Designing a minibinder against methionine sulfoxide reductase MsrA

How can a small protein cover a surface that mixes aromatic rings, exposed backbone and charged side chains? This site on bacterial peptide methionine sulfoxide reductase MsrA has all three, spread over helices and loops. A binder must bury nonpolar surface without leaving polar groups stranded.

Target sequence: MKFRSVLSRAALTLGLLCAGTAAAMAAEPAGKTESVILAGGCFWCVESDFDKVPGVLETVSGYAGGTFPNPTYERHPGHREVVRITYDPAKVTFPQLVSYFWRTIDPVDGAGQFCDRGEAYTTAIYPLTSEQTEQANRSKAHIEEVLGKKVATPVIQLDPKGFTEAEGYHQNYHTINSIKYSFYRYSCGRDARLKQLWGDDAGKWPPRDGMS

Starting binder, 93 residues: QKVLTKEEQKAAAEKALAPLLKEIAEKAKKAKNKKERKEVFKEAFKLQPEARKIIDSYVDDYDVKRDLNREFLKEVDKIFKRLGDPGLFRRFR

The predicted pose of the binder on its target:
């Protein structure tokens, strides 16, 4: 269960203790939500990086991008590790999420991400709509200009059915297994390498540039 | 008079890391229950900066450093896996 679920906000009782309509106040109306699927290498790390973003409502680690049916952690040929990110577009925009995403990955590494090597750990943006596809492509072109280098991250619009949720022990790993996660993240050298690549912009929310 | 190759640098770093891994393994072997294993893991966690310093002192190339850091994680995982903690680093199978 995601710590940031809108449904978990039912615990707010201040000033409403005598209201007989607490059930009607238990869930804030989120309005429309949107989702995107991002591959940024280790999905524990992508999940951790996006769980701290204001306006992100849910992160779910999984597999996507391949054709092998019913991928699992033990066997997912052709698939990338991904995170499905559900967000409130009134609080955070998709261009902001993509701009932040670039600062959490090595965009020019086509063989993996940090200590995680191989196809499953390569980057991708999987938009779920044509509008998101256009926005992601514009963001990619901008980052290629900023870096002066070709970006290895493909933008591939995905049918939502192309996402398979990963096993439960992978979900919220950074929270449930925080010391083990910190050990992994430190030794993998992700943050040290991001600092070399992005300087003070590495992993920074909100992202520095205006991602119109 | 040429300096070590990448392969020779990697081998030297691996040799220099071996005592650190042995220390972790010896402490883990003495742990009698989950509580004691958790304490040994916290000690292993504190040794990560030392492992990185060892690797950095032998190796110049980022890709070789990266691979050695992954190998260190895998070796720590093997130590704790024998003790019934397979969830630590399952991604390194």
């Amino acid at each position: 269960m995601k710590f940031r679920s809108v449904l978990s906000r039912a615990a707010l009782t201040l000033g409403l203790l005598c209201a007989g309509t607490a059930a009607a106040m238990a869930a804030e109306p989120a309005g429309k939500t949107e989702s995107v699927i991002l591959a940024g290498g280790c999905f524990w790390c992508v999940e951790s990086d996006f769980d701290k973003v204001p306006g992100v409502l849910e992160t779910v680690s999984g597999y996507a991008g391949g054709t092998f049916p019913n991928p699992t952690y033990e066997r997912h040929p052709g698939h990338r590790e991904v995170v499905r990110i559900t967000y409130d577009p009134a609080k955070v925009t998709f261009p902001q999420l993509v701009s932040y995403f670039w600062r959490t990955i090595d965009p020019v590494d086509g063989a993996g991400q940090f200590c995680d090597r191989g196809e499953a750990y390569t980057t991708a943006i999987y938009p779920l709509t044509s509008e998101q596809t256009e926005q992601a492509n514009r963001s990619k072109a901008h980052i290629e200009e900023v870096l002066g280098k070709k970006v290895a991250t493909p933008v591939i619009q995905l049918d939502p059915k192309g996402f398979t949720e990963a096993e439960g022990y992978h979900q919220n790993y950074h929270t449930i297994n925080s010391i083990k996660y910190s050990f992994y993240r430190y030794s993998c050298g992700r943050d040290a390498r991001l600092k070399q690549l992005w300087g003070d912009d590495a992993g920074k929310w909100p992202p520095r540039d205006g991602m119109s | 008079q040429k300096v070590l190759t990448k392969e020779e640098q990697k081998a030297a770093a691996e040799k220099a890391l071996a005592p650190l891994l042995k220390e972790i393994a010896e402490k883990a072997k003495k742990a009698k229950n989950k509580k004691e294993r958790k304490e040994v893991f916290k000690e292993a966690f504190k040794l990560q900066p030392e492992a990185r310093k060892i690797i950095d002192s032998y190796v110049d190339d980022y890709d070789v450093k990266r691979d050695l850091n992954r190998e260190f994680l895998k070796e720590v995982d093997k130590i704790f896996k024998r003790l019934g903690d397979p969830g630590l680093f399952r991604r390194f199978r």

All structures and outcomes here are expectations from a structure prediction model, and real binding may differ. Each variant is made from the running best, initially the starting binder, and compared with it. Changes are always in the binder, and target residues are identified as such.

1. Problem: What does Arg66→Ser do in helix 3? Solution: It is computed to be unfavorable and is dropped. Arginine rests against target Phe114, Cys115 and Arg117, whereas serine makes just a hydrogen bond to the backbone of target Phe114. The lost packing seems to outweigh any relief from separating two positive charges.

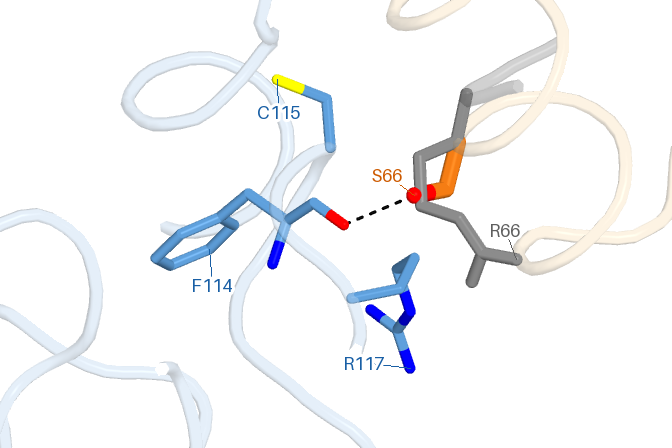
Arg66→Ser beside target Phe114, Cys115 and Arg117, with the old side chain gray, the new one orange and target residues blue. In every panel, a dashed line is a polar contact in that particular model; only those that persist from model to model count as bonds in the text.

2. Problem: How does Arg52→Met in helix 2 fare? Solution: The modelled interface improves, giving a new running best. Methionine gives up a hydrogen bond to the backbone of target Tyr186 but lies against both that residue and target Ser187. A flexible nonpolar chain may suit this aromatic patch. Binder Asn69 and Leu73 also gain contact with target Cys188, and binder Arg93 bonds to the backbone of target Tyr73.

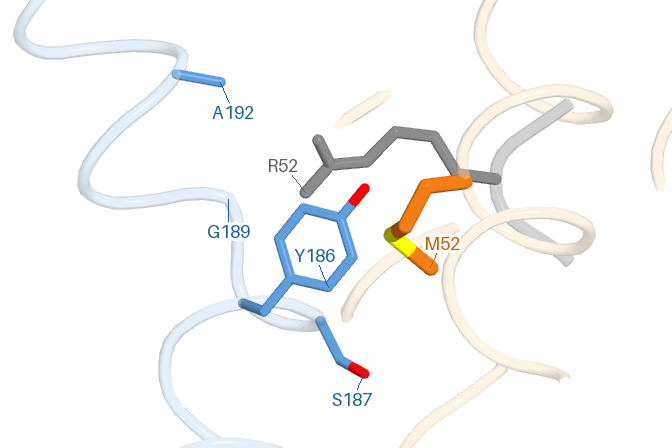
Arg52→Met near target Tyr186 and Ser187.

3. Problem: What follows from Gln48→Trp in helix 2? Solution: It is predicted to destabilize the complex greatly. Glutamine fits against target Phe183 and Tyr186, with hydrogen bonds to the target's Phe183 backbone and Ser187. The variant cannot be placed reliably, perhaps because an indole ring is too large for this space.

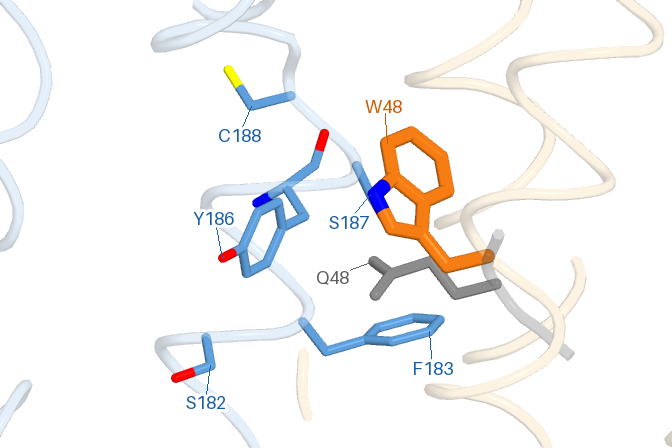
Gln48→Trp among target Phe183, Tyr186 and Ser187.

4. Problem: What about Gln48→Tyr? Solution: This variant is expected to be a much weaker binder. Tyrosine touches target Tyr186 and Ser187 and bonds to the former's backbone, but loses target Phe183 and both original hydrogen bonds. Binder Met52 loses its contacts too, suggesting that the ring crowds out its neighbor.

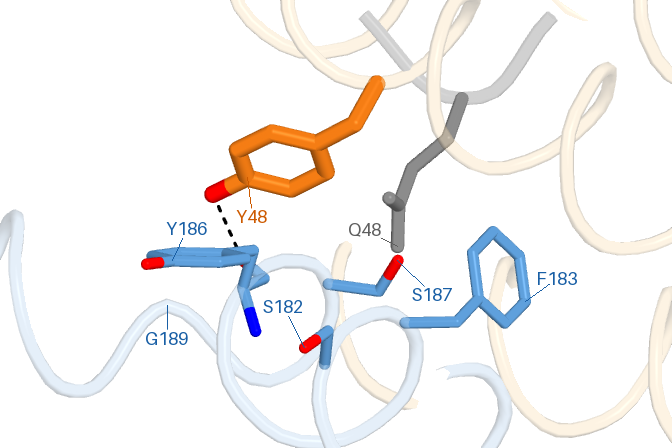
Gln48→Tyr with target Phe183, Tyr186 and Ser187.

5. Problem: How does Asn69→Met in helix 3 affect the complex? Solution: The modelled interface deteriorates. Asparagine sits against target Ser187 and Cys188, while methionine only grazes these and target Gly189. A short polar side chain probably fits better where the target helix ends.

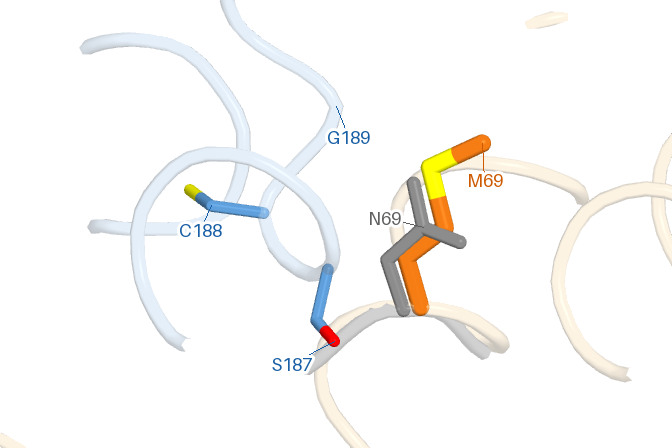
Asn69→Met near target Ser187, Cys188 and Gly189.

6. Problem: What happens with Arg93→Tyr at the tip of the binder's tail? Solution: The change is computed to be highly unfavorable. Arginine forms a salt bridge with target Glu74 and a hydrogen bond to the backbone of target Tyr73. With tyrosine, no dependable arrangement emerges, so the positive charge may help anchor the tail.

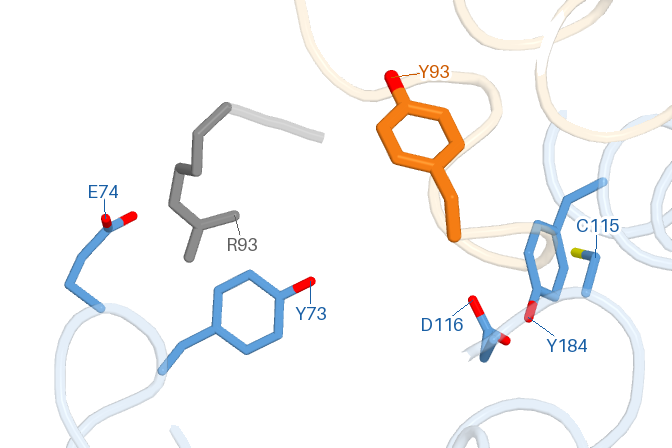
Arg93→Tyr, overlaid on the earlier pose, near target Tyr73 and Glu74.

7. Problem: What is the effect of Tyr62→Glu in helix 3? Solution: A much weaker binder is expected. Tyrosine lies against target Arg193, and its replacement leaves the binder's position uncertain. Although glutamate could in principle pair with arginine, this spot appears to prefer a broad ring to an opposite charge.

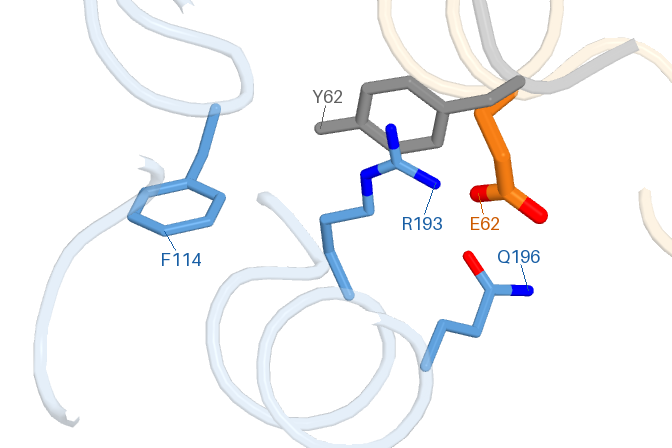
Tyr62→Glu, overlaid on the earlier pose, near target Phe114, Arg193 and Gln196.

8. Problem: How does Leu88→Phe in the tail fare? Solution: It is predicted to stabilize the complex and is carried forward. Leucine touches target Lys180 and makes a backbone hydrogen bond to target Tyr173. Phenylalanine loses that bond but adds target Phe183 and Tyr184, plausibly joining an aromatic cluster. Binder Phe41 loses its contacts, while binder Asp85, Arg90 and Arg93 reach target Lys180, Tyr73 and Cys42, respectively.

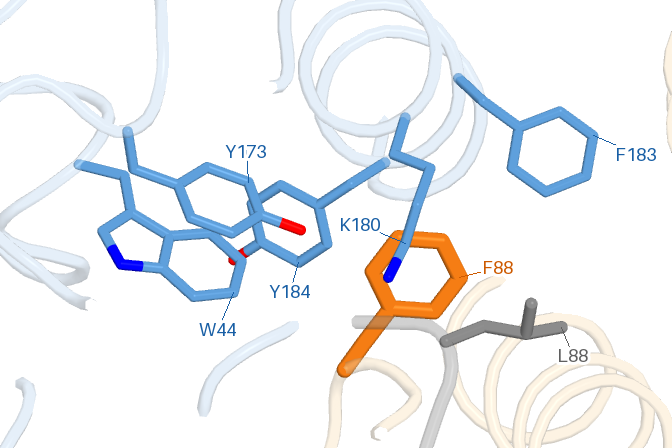
Leu88→Phe, with the old binder overlaid on the new pose, near target Lys180, Phe183 and Tyr184.

9. Problem: What does Arg70→His do in helix 3? Solution: The modelled interface deteriorates sharply. Arginine donates a hydrogen bond to the backbone of target Cys115, and the histidine variant has no trustworthy placement. Histidine may be too short to span the gap.

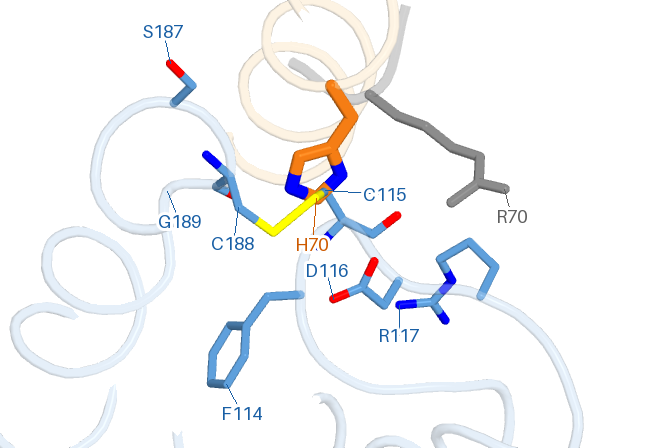
Arg70→His, overlaid on the earlier pose, near target Cys115 and Asp116.

10. Problem: How does the complex respond to Gln48→Val? Solution: The change is computed to be strongly unfavorable. Valine touches target Phe183 and Ser187 but loses target Tyr186 and both hydrogen bonds. Binder Phe72 and Asp85 also lose packing. Valine branches next to the backbone, which may fit poorly in this closely packed helix.

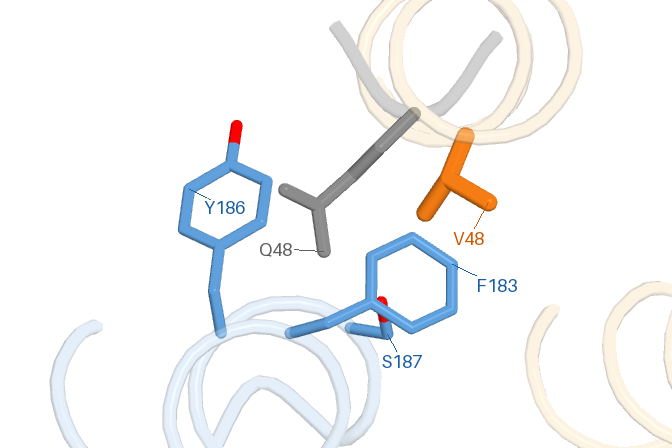
Gln48→Val beside target Phe183, Tyr186 and Ser187.

11. Problem: What do Arg66→Ser, Arg70→His and Leu73→Ile do together in helix 3? Solution: They are predicted to destabilize the complex severely. In the running best, the arginines meet the target loop around Cys115, and leucine contacts target Phe183, Tyr184, Ser187 and Cys188. The variant's contacts cannot be established. Arg70→His is very damaging alone and could suffice to explain this.

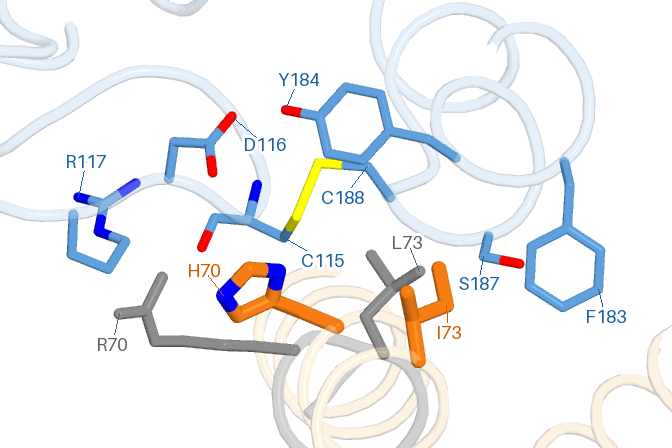
Leu73→Ile and Arg70→His, overlaid on the earlier pose, near target Cys115, Phe183 and Tyr184.

12. Problem: What comes of Phe45→Leu in helix 2? Solution: The variant is expected to be a far weaker binder. Phenylalanine spans target Ile179, Lys180 and Phe183, while leucine yields no convincing complex. Being nonpolar is apparently insufficient here, and the ring's reach or flat face may matter.

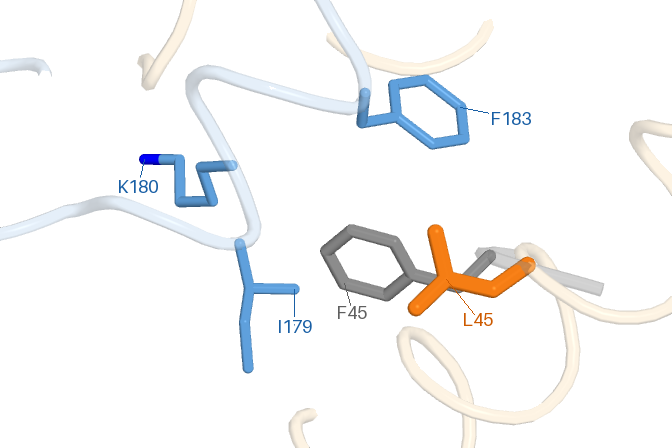
Phe45→Leu, overlaid on the earlier pose, near target Ile179, Lys180 and Phe183.

13. Problem: What does Arg66→Ser do now that the binder carries Met52 and Phe88? Solution: It is computed to be very unfavorable. Arginine still lies along target Phe114, Cys115 and Arg117, and this time serine leaves the docking unresolved. That packing may help hold helix 3 in place.

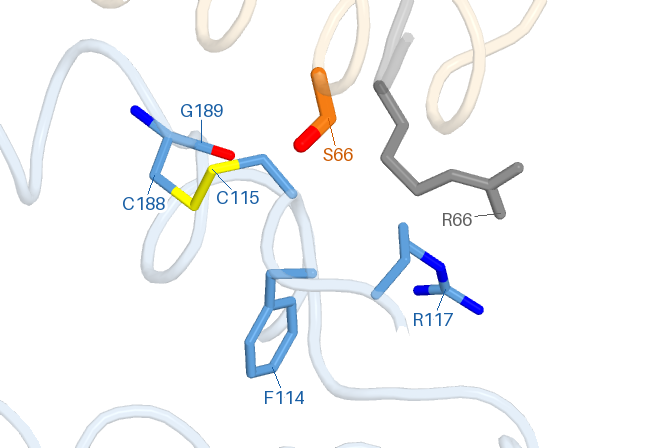
Arg66→Ser, overlaid on the earlier pose, near target Phe114, Cys115 and Arg117.

14. Problem: How do Val3→Asp near the N terminus, Pro19→Glu in helix 1 and Gln48→Ala fare together? Solution: The modelled interface improves, and all three enter the running best. Alanine keeps contact with target Phe183 and Tyr186 without glutamine's hydrogen bonds. New bonds link binder Asn69 to the backbone of target Cys188, and the backbone of binder Phe88 to target Tyr73. Among the losses, binder Arg66 leaves target Cys115. Binder positions 3 and 19 make no lasting target contact. Alanine may permit a closer fit, and removing proline may steady helix 1, but no single change can be credited.

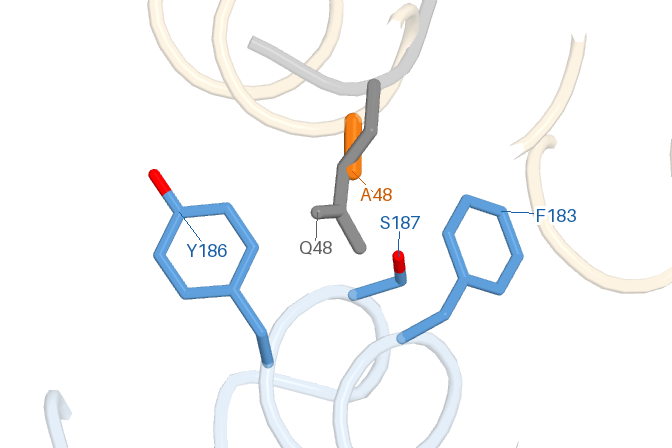
Gln48→Ala beside target Phe183, Tyr186 and Ser187.

15. Problem: What is the effect of Pro49→Phe in helix 2? Solution: It is predicted to destabilize the complex. Both residues touch target Tyr186, so the ring finds no new partner. Binder Phe41 returns to the interface, but binder Phe45 trades target Ile179 and Lys180 for target Ser182, and binder Phe80 loses target Lys180. The added bulk seems to disturb nearby packing.

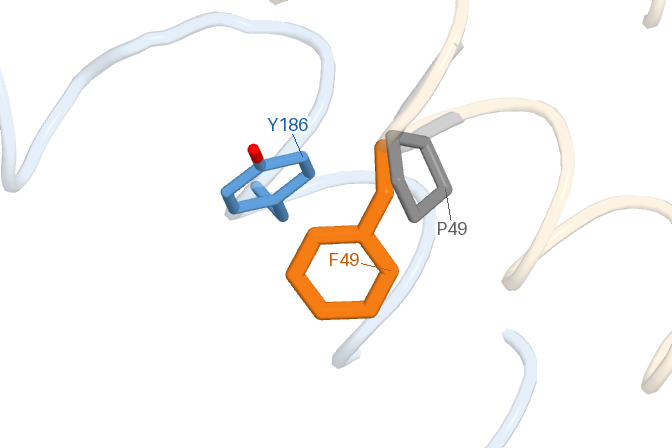
Pro49→Phe next to target Tyr186.

16. Problem: What does Leu73→Ile do alone? Solution: The modelled interface is about as good as before, and the running best keeps leucine. Isoleucine retains target Tyr184, Ser187 and Cys188 but loses target Phe183. Binder Phe80 and Asp85 lose packing against target Lys180, while binder Arg66 regains target Cys115, possibly compensating.

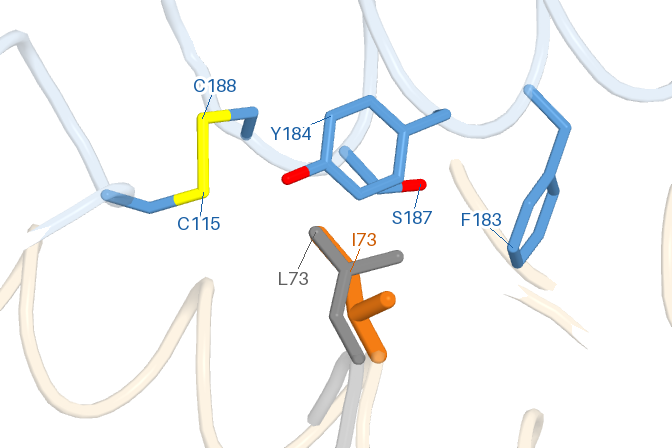
Leu73→Ile among target Phe183, Tyr184, Ser187 and Cys188.

17. Problem: How does Arg66→Ser fare in the binder carrying Asp3, Glu19 and Ala48? Solution: It is computed to be roughly neutral and is not adopted. Serine bonds to the backbone of target Phe114, replacing contacts with target Phe114 and Arg117. Arginine no longer touches target Cys115 in this running best, so there may be less to lose.

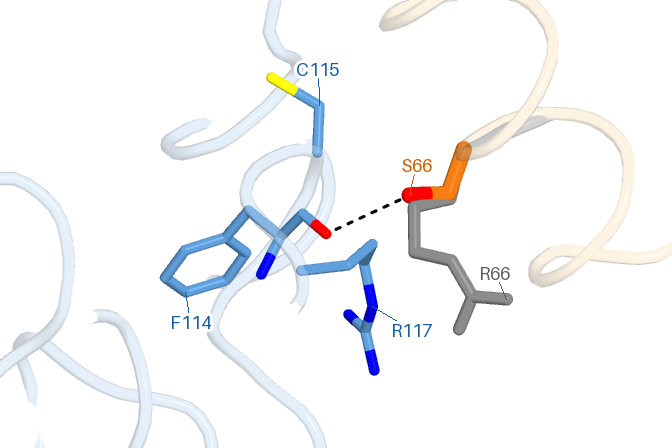
Arg66→Ser beside target Phe114, Cys115 and Arg117.

18. Problem: What happens when Asp56→Asn in helix 2 accompanies Arg66→Ser and Leu73→Ile? Solution: A much weaker binder is expected. The binder shifts on the target. Serine bonds to the backbone of target Phe114, isoleucine loses target Phe183 and Cys188, and binder Phe88 loses its bond to target Tyr73. Binder position 56 has no consistent contact before or after. Two separately tolerated changes may be costly together, but an effect of Asp56→Asn cannot be excluded.

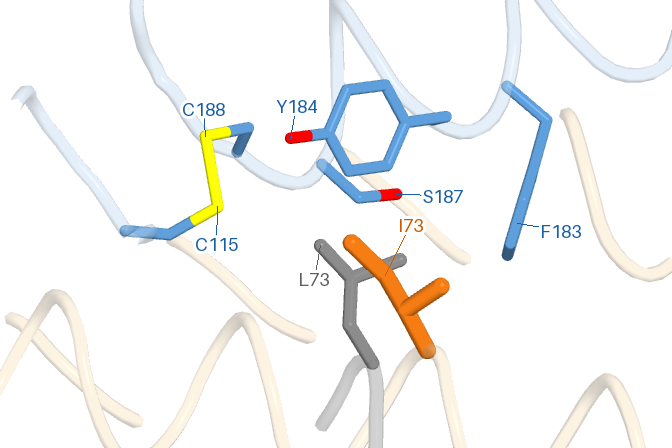
Leu73→Ile near target Phe183, Tyr184, Ser187 and Cys188.

The overall best is variant 14, carrying Val3→Asp, Pro19→Glu, Gln48→Ala, Arg52→Met and Leu88→Phe. Its interface is modelled with confidence, and it is expected to be a far stronger binder than the start.

Final sequence: QKDLTKEEQKAAAEKALAELLKEIAEKAKKAKNKKERKEVFKEAFKLAPEAMKIIDSYVDDYDVKRDLNREFLKEVDKIFKRLGDPGFFRRFR

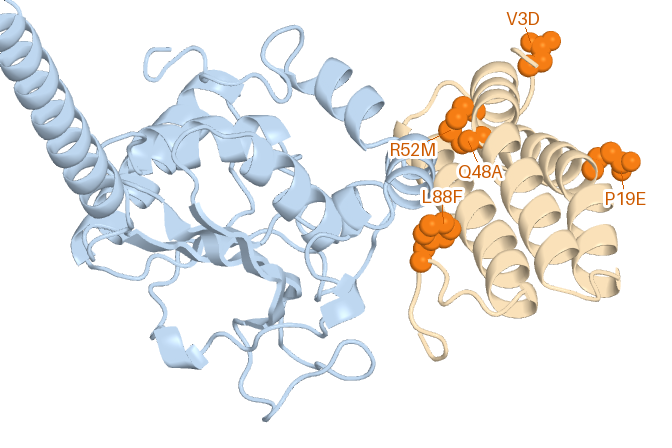
The whole final complex, with the target pale blue, the binder pale orange and side chains that differ from the start as orange spheres.

The predictions favor nonpolar cover for the target helix bearing Lys180, Phe183, Tyr184 and Tyr186. On the binder, that means aromatic rings at 45 and 88, methionine at 52, and leucine or isoleucine at 73, with Phe72 and Val76 also lying against this helix. Binder position 48 accommodates alanine or a hydrogen-bonding glutamine.

Around this core, they favor binder Tyr62 against target Arg193, a short polar Asn69 at the backbone of target Cys188, and a long Arg70 reaching the backbone of target Cys115. Binder Arg93 supplies a positive charge for an acidic partner, which is target Asp116 in the final model.

The predictions disfavor large rings or valine at binder position 48, phenylalanine at 49, methionine at 69, histidine at 70, and loss of the rings at 45 and 62 or the charge at 93. Binder Arg66 is safer kept despite its positively charged neighbor on the target, because the cost of serine ranges from negligible to large depending on the rest of the design. Changes tolerated singly need checking again in combination.